# Nanobody replacements against a HEAT repeat domain-containing protein

The target is a HEAT repeat domain-containing protein from a candidate division KSB1 bacterium. The site is mostly helical, with some loop residues, and mixes hydrophobic, polar and charged side chains.

Target sequence: MKKNNWRFVFAAIVLLGLFPLHGQATQRSAASVVKEPRKLSTVLRNYNNCLRAEVEGVVESAIFHTIILRLKAPQEDYSKLIAELQRLSFAAGNPRLRYQAFLGATLLANAEQFLDAGQSEHLQTFTDDRRVEFFAEIATLLENQFADL

Starting nanobody: QVQLQESGGGLVQPGGSLRLSCAASGRIRIISLLGWFRQAPGKGREFVASILDTGSYGDYTDSVKGRFTISRDNAKNTMYLQMNNLKPEDTATYYCARLYFRLRGGRYPEIWHWGQGTQVTVSS

Modelled complex:
């Protein structure tokens, strides 16, 4: 558990672009299992704050990382993040952020409706430095779901 | 293409309730963000509430949280705003809106549809 648990927590933190907050070397314990939900809830809260940031690069990175987190840990409560992404979809000044937030809200709310397991795994391979490709890939995968008459 | 029509506005006393409806005509895309905006006289149009057209999560401006509820009826192609405990500051023209993106060939033109508005007046 600790070995696998720490890997999941570490991978989630690293993949979310918060950097390895706890460094490289790790030890496992029953206490680590108890703390895992709290660490993930802290990550969720931090991304919620980042979605409200003034710096657009921070917001864009947070949109990316919330999608990755949702795909890797679909059982967490994303309702606050979904609400922020919905707000950004209507209210962000930058059209790119409105679009990215719309994709984020859609996937956080209903990823399994739009992605099969292979597509989800593929998207999870992206890193923050490939955000442009990431959102383009999502658009390609969902193209027919957004097509009109 | 898509037309939105609000209904359900009116005059109500403080503490009262109203339910706004927004009926859409035309084909509905699976994925869009629906919402309500309002505009008081002499002020800009402001966000009130939104919901994905898949219907799971409502988002609200702070001044209406706990009092307003946004919902959808997909069979009727209609969005609702239940407004409870109305206050004089809720007096405004209310507009429904639909936002979606046409994702084709790496472009994502943003498409907005707006209703004509329905008046809500809260006065004692």
């Amino acid at each position: 558990m600790k070995k696998n648990n720490w890997r999941f927590v570490f991978a989630a933190i690293v993949l979310l672009g918060l950097f390895p907050l706890h460094g490289q070397a790790t030890q496992r314990s029953a206490a680590s299992v108890v703390k895992e939900p709290r660490k993930l809830s802290t990550v969720l809260r931090n991304y919620n704050n980042c979605l409200r940031a003034e710096v657009e690069g921070v917001v864009e990175s947070a949109i990316f990382h919330t999608i990755i987190l949702r795909l890797k840990a679909p059982q967490e409560d994303y309702s606050k993040l979904i609400a922020e992404l919905q707000r950004l979809s209507f209210a962000a000044g930058n059209p790119r952020l409105r679009y990215q937030a719309f994709l984020g809200a859609t996937l956080l709310a209903n990823a399994e409706q739009f992605l099969d397991a292979g597509q989800s795994e593929h998207l999870q391979t992206f890193t923050d430095d490939r955000r442009v490709e990431f959102f383009a890939e999502i658009a390609t995968l969902l193209e027919n779901q957004f097509a009109d008459l | 293409q898509v037309q939105l029509q609000e209904s359900g506005g009116g005059l109500v006393q403080p503490g009262g309730s109203l339910r706004l409806s927004c009926a859409a005509s035309g084909r509905i895309r699976i994925i869009s963000l629906l919402g309500w905006f309002r505009q008081a006289p002499g002020k800009g149009r402001e966000f009130v509430a939104s919901i994905l057209d898949t219907g799971s999560y409502g988002d609200y401006t702070d001044s209406v949280k706990g009092r307003f509820t946004i919902s959808r009826d997909n069979a009727k192609n209609t969005m609702y705003l239940q407004m409870n405990n109305l206050k004089p500051e809720d007096t405004a023209t209310y507009y429904c809106a639909r936002l979606y993106f046409r994702l084709r060939g790496g472009r994502y033109p943003e498409i907005w549809h707006w209703g004509q508005g329905t008046q809500v007046t809260v006065s004692s």

All structures and binding outcomes here are computed, not measured. Numbering is sequential along each chain and follows no antibody scheme. Replacements are always in the binder, and each design is built from and compared with the template, the best design so far.

## Leu34Phe, Leu52Phe and Tyr100Lys

What Leu34Phe, Leu52Phe and Tyr100Lys do together is sharply reduce predicted binding. In the template, Leu34 (CDR1) grazes target Phe90, Leu52 (CDR2) rests against target Gln86 and Ala105, and Tyr100 (CDR3) hydrogen-bonds to target Asp148. The variant cannot be placed reliably, so crowding by the new rings is only a possible cause.

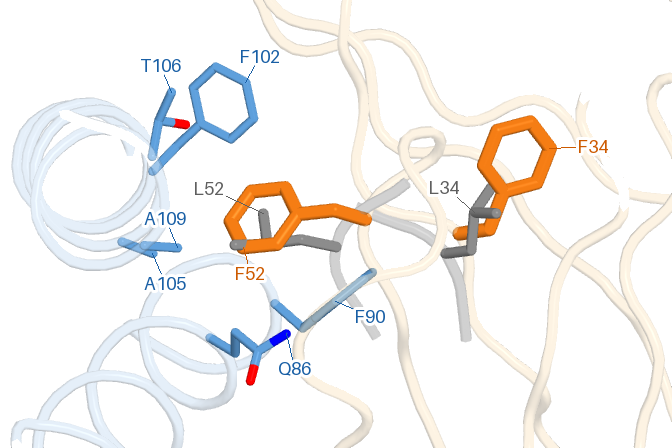
Leu52Phe and Leu34Phe, with old side chains gray, new ones orange, and target residues including Gln86, Phe90 and Ala105 blue. The close-ups each come from a single predicted structure, whose polar contacts are dashed; the text goes by what most predictions agree on, which may be fewer bonds.

## Asp59Ser

Once Asp59Ser is made in CDR2, the binder is expected to grip more tightly than the template. Aspartate only lies against target Ala83, whereas serine also hydrogen-bonds to its backbone and touches target Gln86. The hydroxyl may help because it can donate a hydrogen bond, which a carboxylate cannot. This design becomes the template.

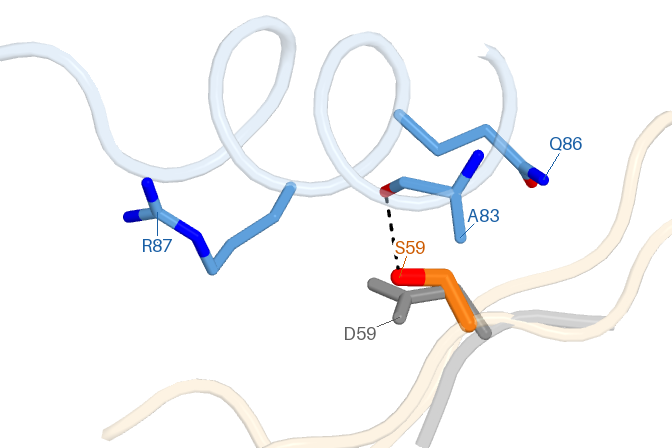
Asp59Ser with target Ala83, Gln86 and Arg87.

## Ile30Gly and Tyr108Phe

The binder with Ile30Gly and Tyr108Phe is predicted to be comparable to the template, which is retained. Ile30 (CDR1) contacts target Phe146, Ala147 and Asp148, while glycine merely brushes Phe146. Either ring at CDR3 position 108 meets target Tyr99. Unless the effects cancel, neither the isoleucine side chain nor the tyrosine hydroxyl seems essential.

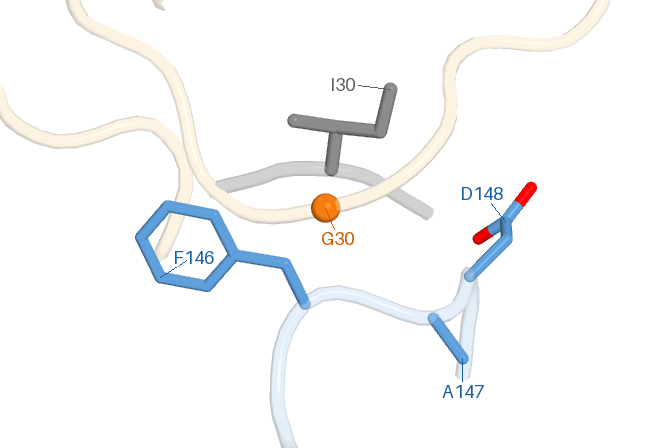
Ile30Gly with target Phe146, Ala147 and Asp148.

## Leu33Thr and Gly35Ala

For Leu33Thr and Gly35Ala in CDR1, the computed binding verdict is unfavorable. Leu33 spans target Gln86, Phe90 and Phe102, but the shorter, more polar threonine reaches only Phe90. Ala35 gains packing on that ring, while binder Tyr57 loses its backbone hydrogen bond to target Gln86. Reduced hydrophobic coverage may outweigh the added methyl.

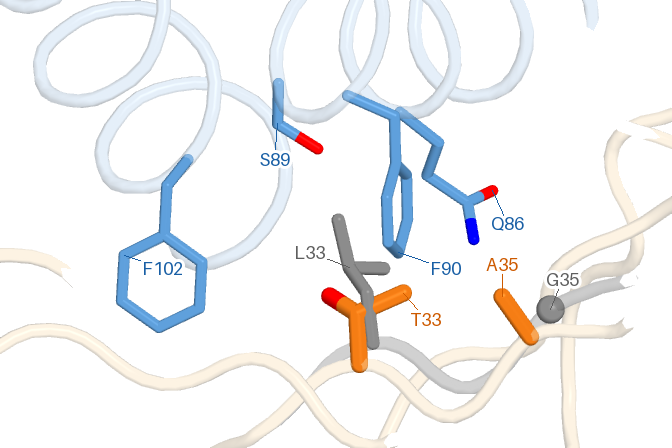
Leu33Thr and Gly35Ala with target Gln86, Ser89, Phe90 and Phe102.

## Ile51Asn and Tyr57Phe

Ile51Asn with Tyr57Phe, both in CDR2, is predicted to impair binding. Asn51 turns a marginal contact with target Gln86 into a backbone hydrogen bond. Phe57 keeps tyrosine's contacts with target Ser79 and Gln86 but loses Ile82 and Ala109. That lost packing could be responsible, although neither replacement is tested alone.

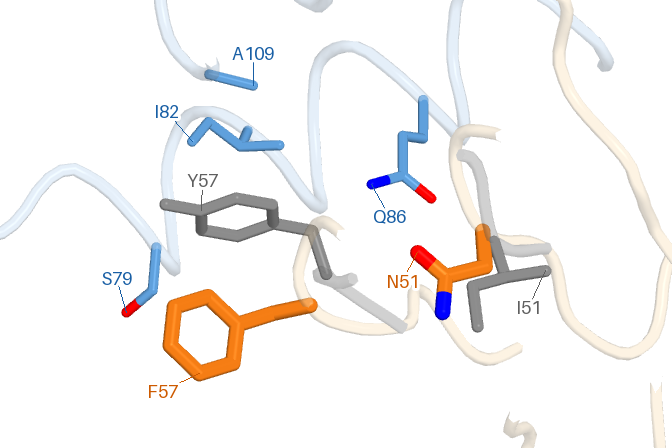
Tyr57Phe and Ile51Asn with target Ser79, Ile82, Gln86 and Ala109.

## Ser59Arg and Phe101Tyr

With Ser59Arg and Phe101Tyr on the binder, modelled binding is flat, and the template stands. Arg59 preserves the bond to the target Ala83 backbone and reaches target Arg87, bringing like charges together. Tyr101 (CDR3) trades packing against target Arg98 for a hydrogen bond to the target Tyr99 backbone. Gains and losses may balance.

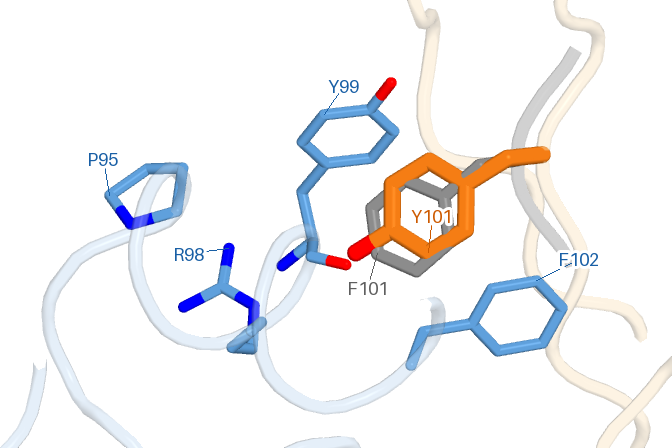
Phe101Tyr with target Arg98, Tyr99 and Phe102.

## Ser59Thr and Leu99Met

What Ser59Thr and Leu99Met do, essentially, is leave predicted binding as it was. Thr59 hydrogen-bonds to target Gln86 instead of the Ala83 backbone. Leu99 (CDR3) touches target Ser89 and Phe90, whereas methionine keeps only Ser89. These conservative replacements appear tolerated together but are not carried forward.

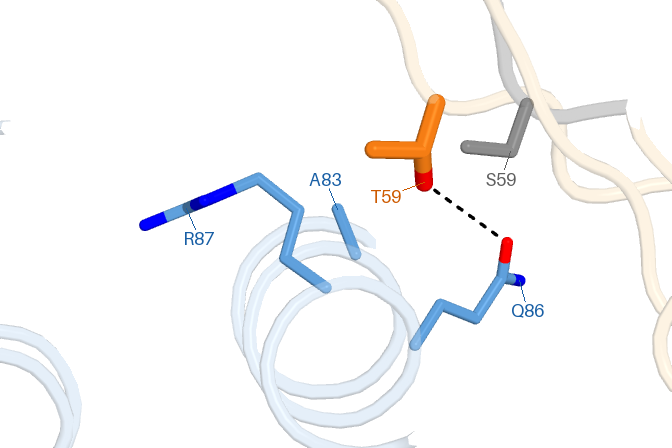
Ser59Thr with target Ala83, Gln86 and Arg87.

## Ile30Leu and Ser50Glu

Once Ile30Leu and Ser50Glu are made, the binder is expected to grip far more loosely than the template. No dependable complex emerges. In the template, Ile30 lies along the target's C-terminal end, and Ser50 (CDR2) hydrogen-bonds to target Gln86 while touching Phe90. A longer, charged glutamate may fit poorly there, though Ile30Leu could contribute.

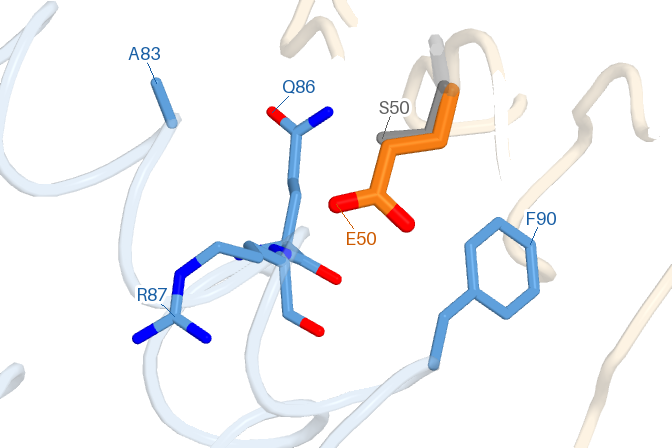
Ser50Glu with target Gln86, Arg87 and Phe90.

## Leu99Val

The binder with Leu99Val is predicted to be weaker than the template. Valine still meets target Phe90 but no longer reaches Ser89. Since leucine and the tolerated methionine both touch that serine, side-chain length probably matters here.

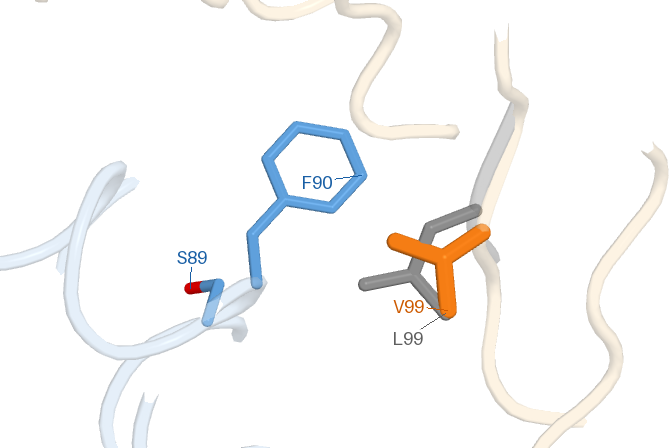
Leu99Val with target Ser89 and Phe90.

## Tyr57Ile and Arg102Ile

For Tyr57Ile and Arg102Ile, the computed binding verdict is favorable, and both enter the template. Ile57 exchanges target Ala109 for Ala83 and, unlike phenylalanine, keeps Ile82. Ile102 (CDR3) gives up arginine's salt bridge to target Asp148 and finds no stable partner, while binder Ser50 loses a hydrogen bond to target Gln86. Aliphatic packing against the helix may outweigh these losses, but the credit cannot be divided.

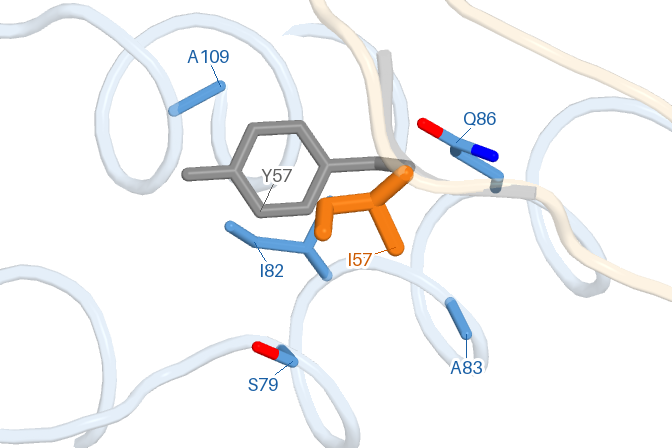
Tyr57Ile with target Ser79, Ile82, Ala83 and Ala109.

## Ser59Asp

Ser59Asp is predicted to impair binding. Restoring aspartate keeps the packing on target Ala83 but removes the hydrogen bond to its backbone. Binder Ser50 regains its bond to target Gln86, apparently without compensating. The reversal supports a preference for a hydrogen-bond donor at position 59.

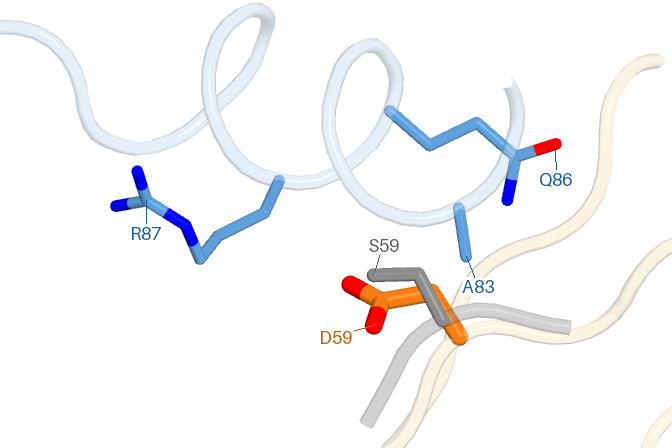
Ser59Asp with target Ala83, Gln86 and Arg87.

## Ile31Val, Gly58Ala and Leu103Ile

With Ile31Val, Gly58Ala and Leu103Ile on the binder, modelled binding is up, and this design becomes the template. Val31 (CDR1) keeps target Phe102 and Phe114 but releases Phe146, and position 58 (CDR2) remains peripheral. Ile103 (CDR3) loses target Leu142 but adds Tyr99 and Phe146, including a backbone-to-backbone hydrogen bond with the latter. Binder Ile102 now touches target Asp148, and binder Ser50 recovers its bond to target Gln86. A better-seated CDR3 is plausible, although no replacement is isolated.

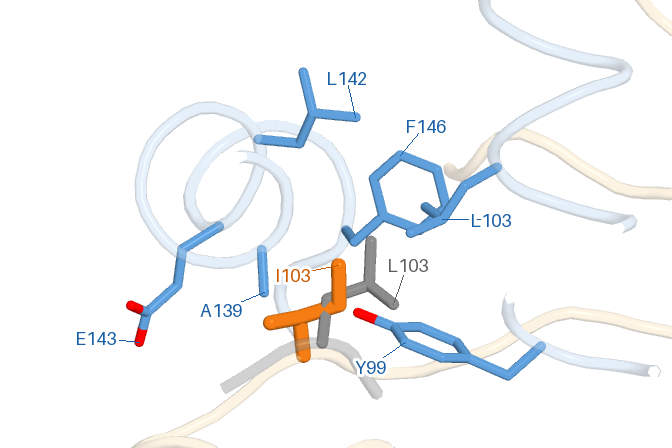
Leu103Ile with target Tyr99, Ala139, Leu142, Glu143 and Phe146.

## Phe101Tyr and Ile103Thr

What Phe101Tyr and Ile103Thr do is reduce predicted binding. Both new residues hydrogen-bond to target Tyr99, but Tyr101 loses target Arg98, and Thr103 retains packing only on target Ala139, dropping the backbone bond to Phe146. Because Phe101Tyr also appears in a neutral pair, lost hydrophobic bulk at binder position 103 is the likelier cause.

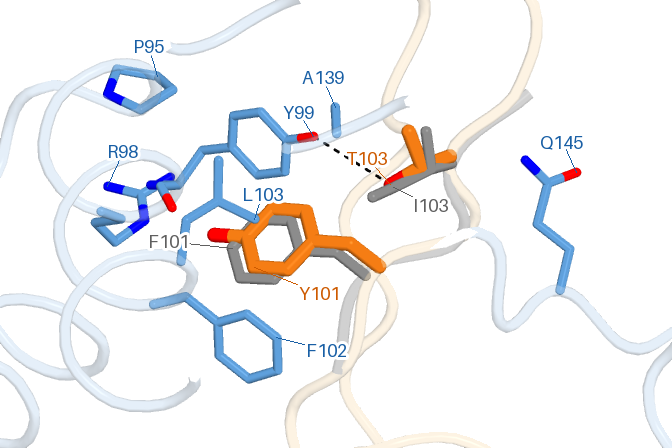
Ile103Thr and Phe101Tyr with target Arg98, Tyr99, Phe102 and Ala139.

## Ser50Tyr and Tyr100Asp

Once Ser50Tyr and Tyr100Asp are made, the binder is expected to hold the target much more loosely. Its placement is too uncertain to assign contacts. In the template, Ser50 sits against target Gln86 and Phe90, whereas Tyr100 only skims target Phe102. Tyrosine may be too large for position 50, but a charge at position 100 may also be harmful.

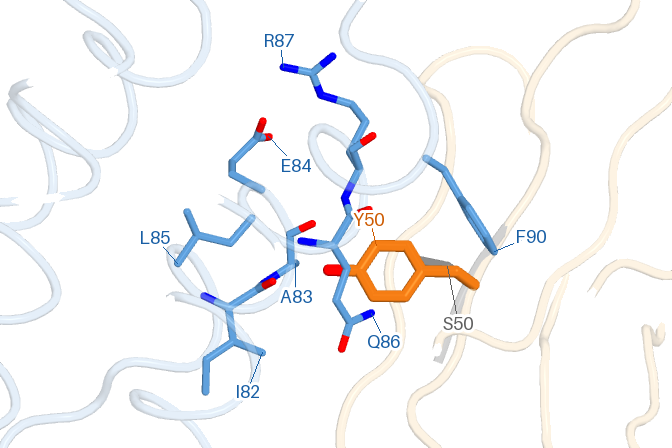
Ser50Tyr laid onto the template's pose, with target Ala83, Gln86, Arg87 and Phe90.

## Trp112Glu

The binder with Trp112Glu is predicted to be far weaker than the template. Trp112 (CDR3) lies against target Phe90, while glutamate makes no lasting contact. Binder Ser50 and Thr54 also lose backbone hydrogen bonds to target Gln86 and Asn110, respectively, suggesting that the large indole ring helps position the wider interface.

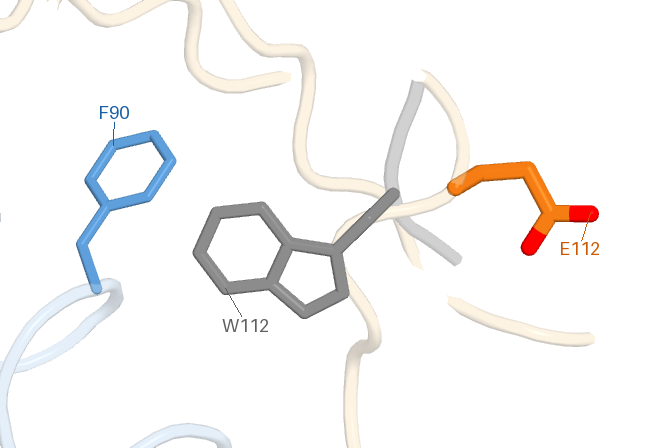
Trp112Glu with target Phe90.

## The best design and what the predictions favor

The best design carries Ile31Val, Tyr57Ile, Gly58Ala, Asp59Ser, Arg102Ile and Leu103Ile. Its predicted binding is far better than the starting nanobody's, and its interface is modelled with confidence.

Final sequence: QVQLQESGGGLVQPGGSLRLSCAASGRIRIVSLLGWFRQAPGKGREFVASILDTGSIASYTDSVKGRFTISRDNAKNTMYLQMNNLKPEDTATYYCARLYFIIRGGRYPEIWHWGQGTQVTVSS

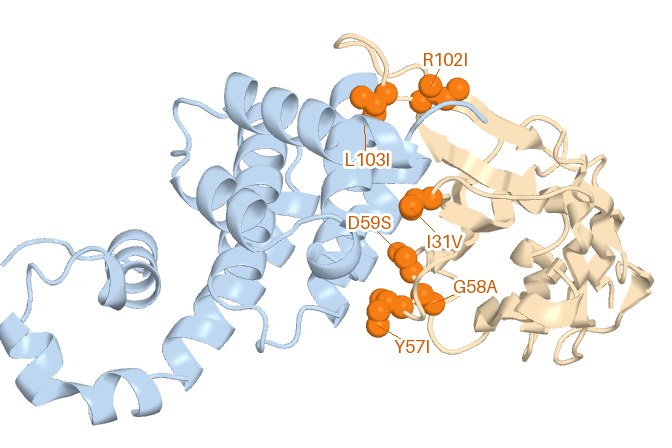
The final complex, with the target pale blue, the binder pale orange and side chains that differ from the start as orange spheres.

The predictions favor a hydrophobic enclosure of target Phe90, built from binder Leu33, Leu99, Trp112 and the framework residues Phe37 and Phe47. Near target Ala83 and Gln86, they favor a small serine at binder position 50, a hydrogen-bond donor at 59 and, as tested alongside Ile102, isoleucine at 57. Around target Tyr99 and Phe146, the favored binder presents an aromatic ring at 101 and isoleucine at 103.

The clearest things to avoid in the binder are aspartate at 59, the shorter valine at 99 and glutamate at 112. On evidence from combined replacements only, the predictions also disfavor threonine at 33 or 103, large side chains at 50 and charge at 100.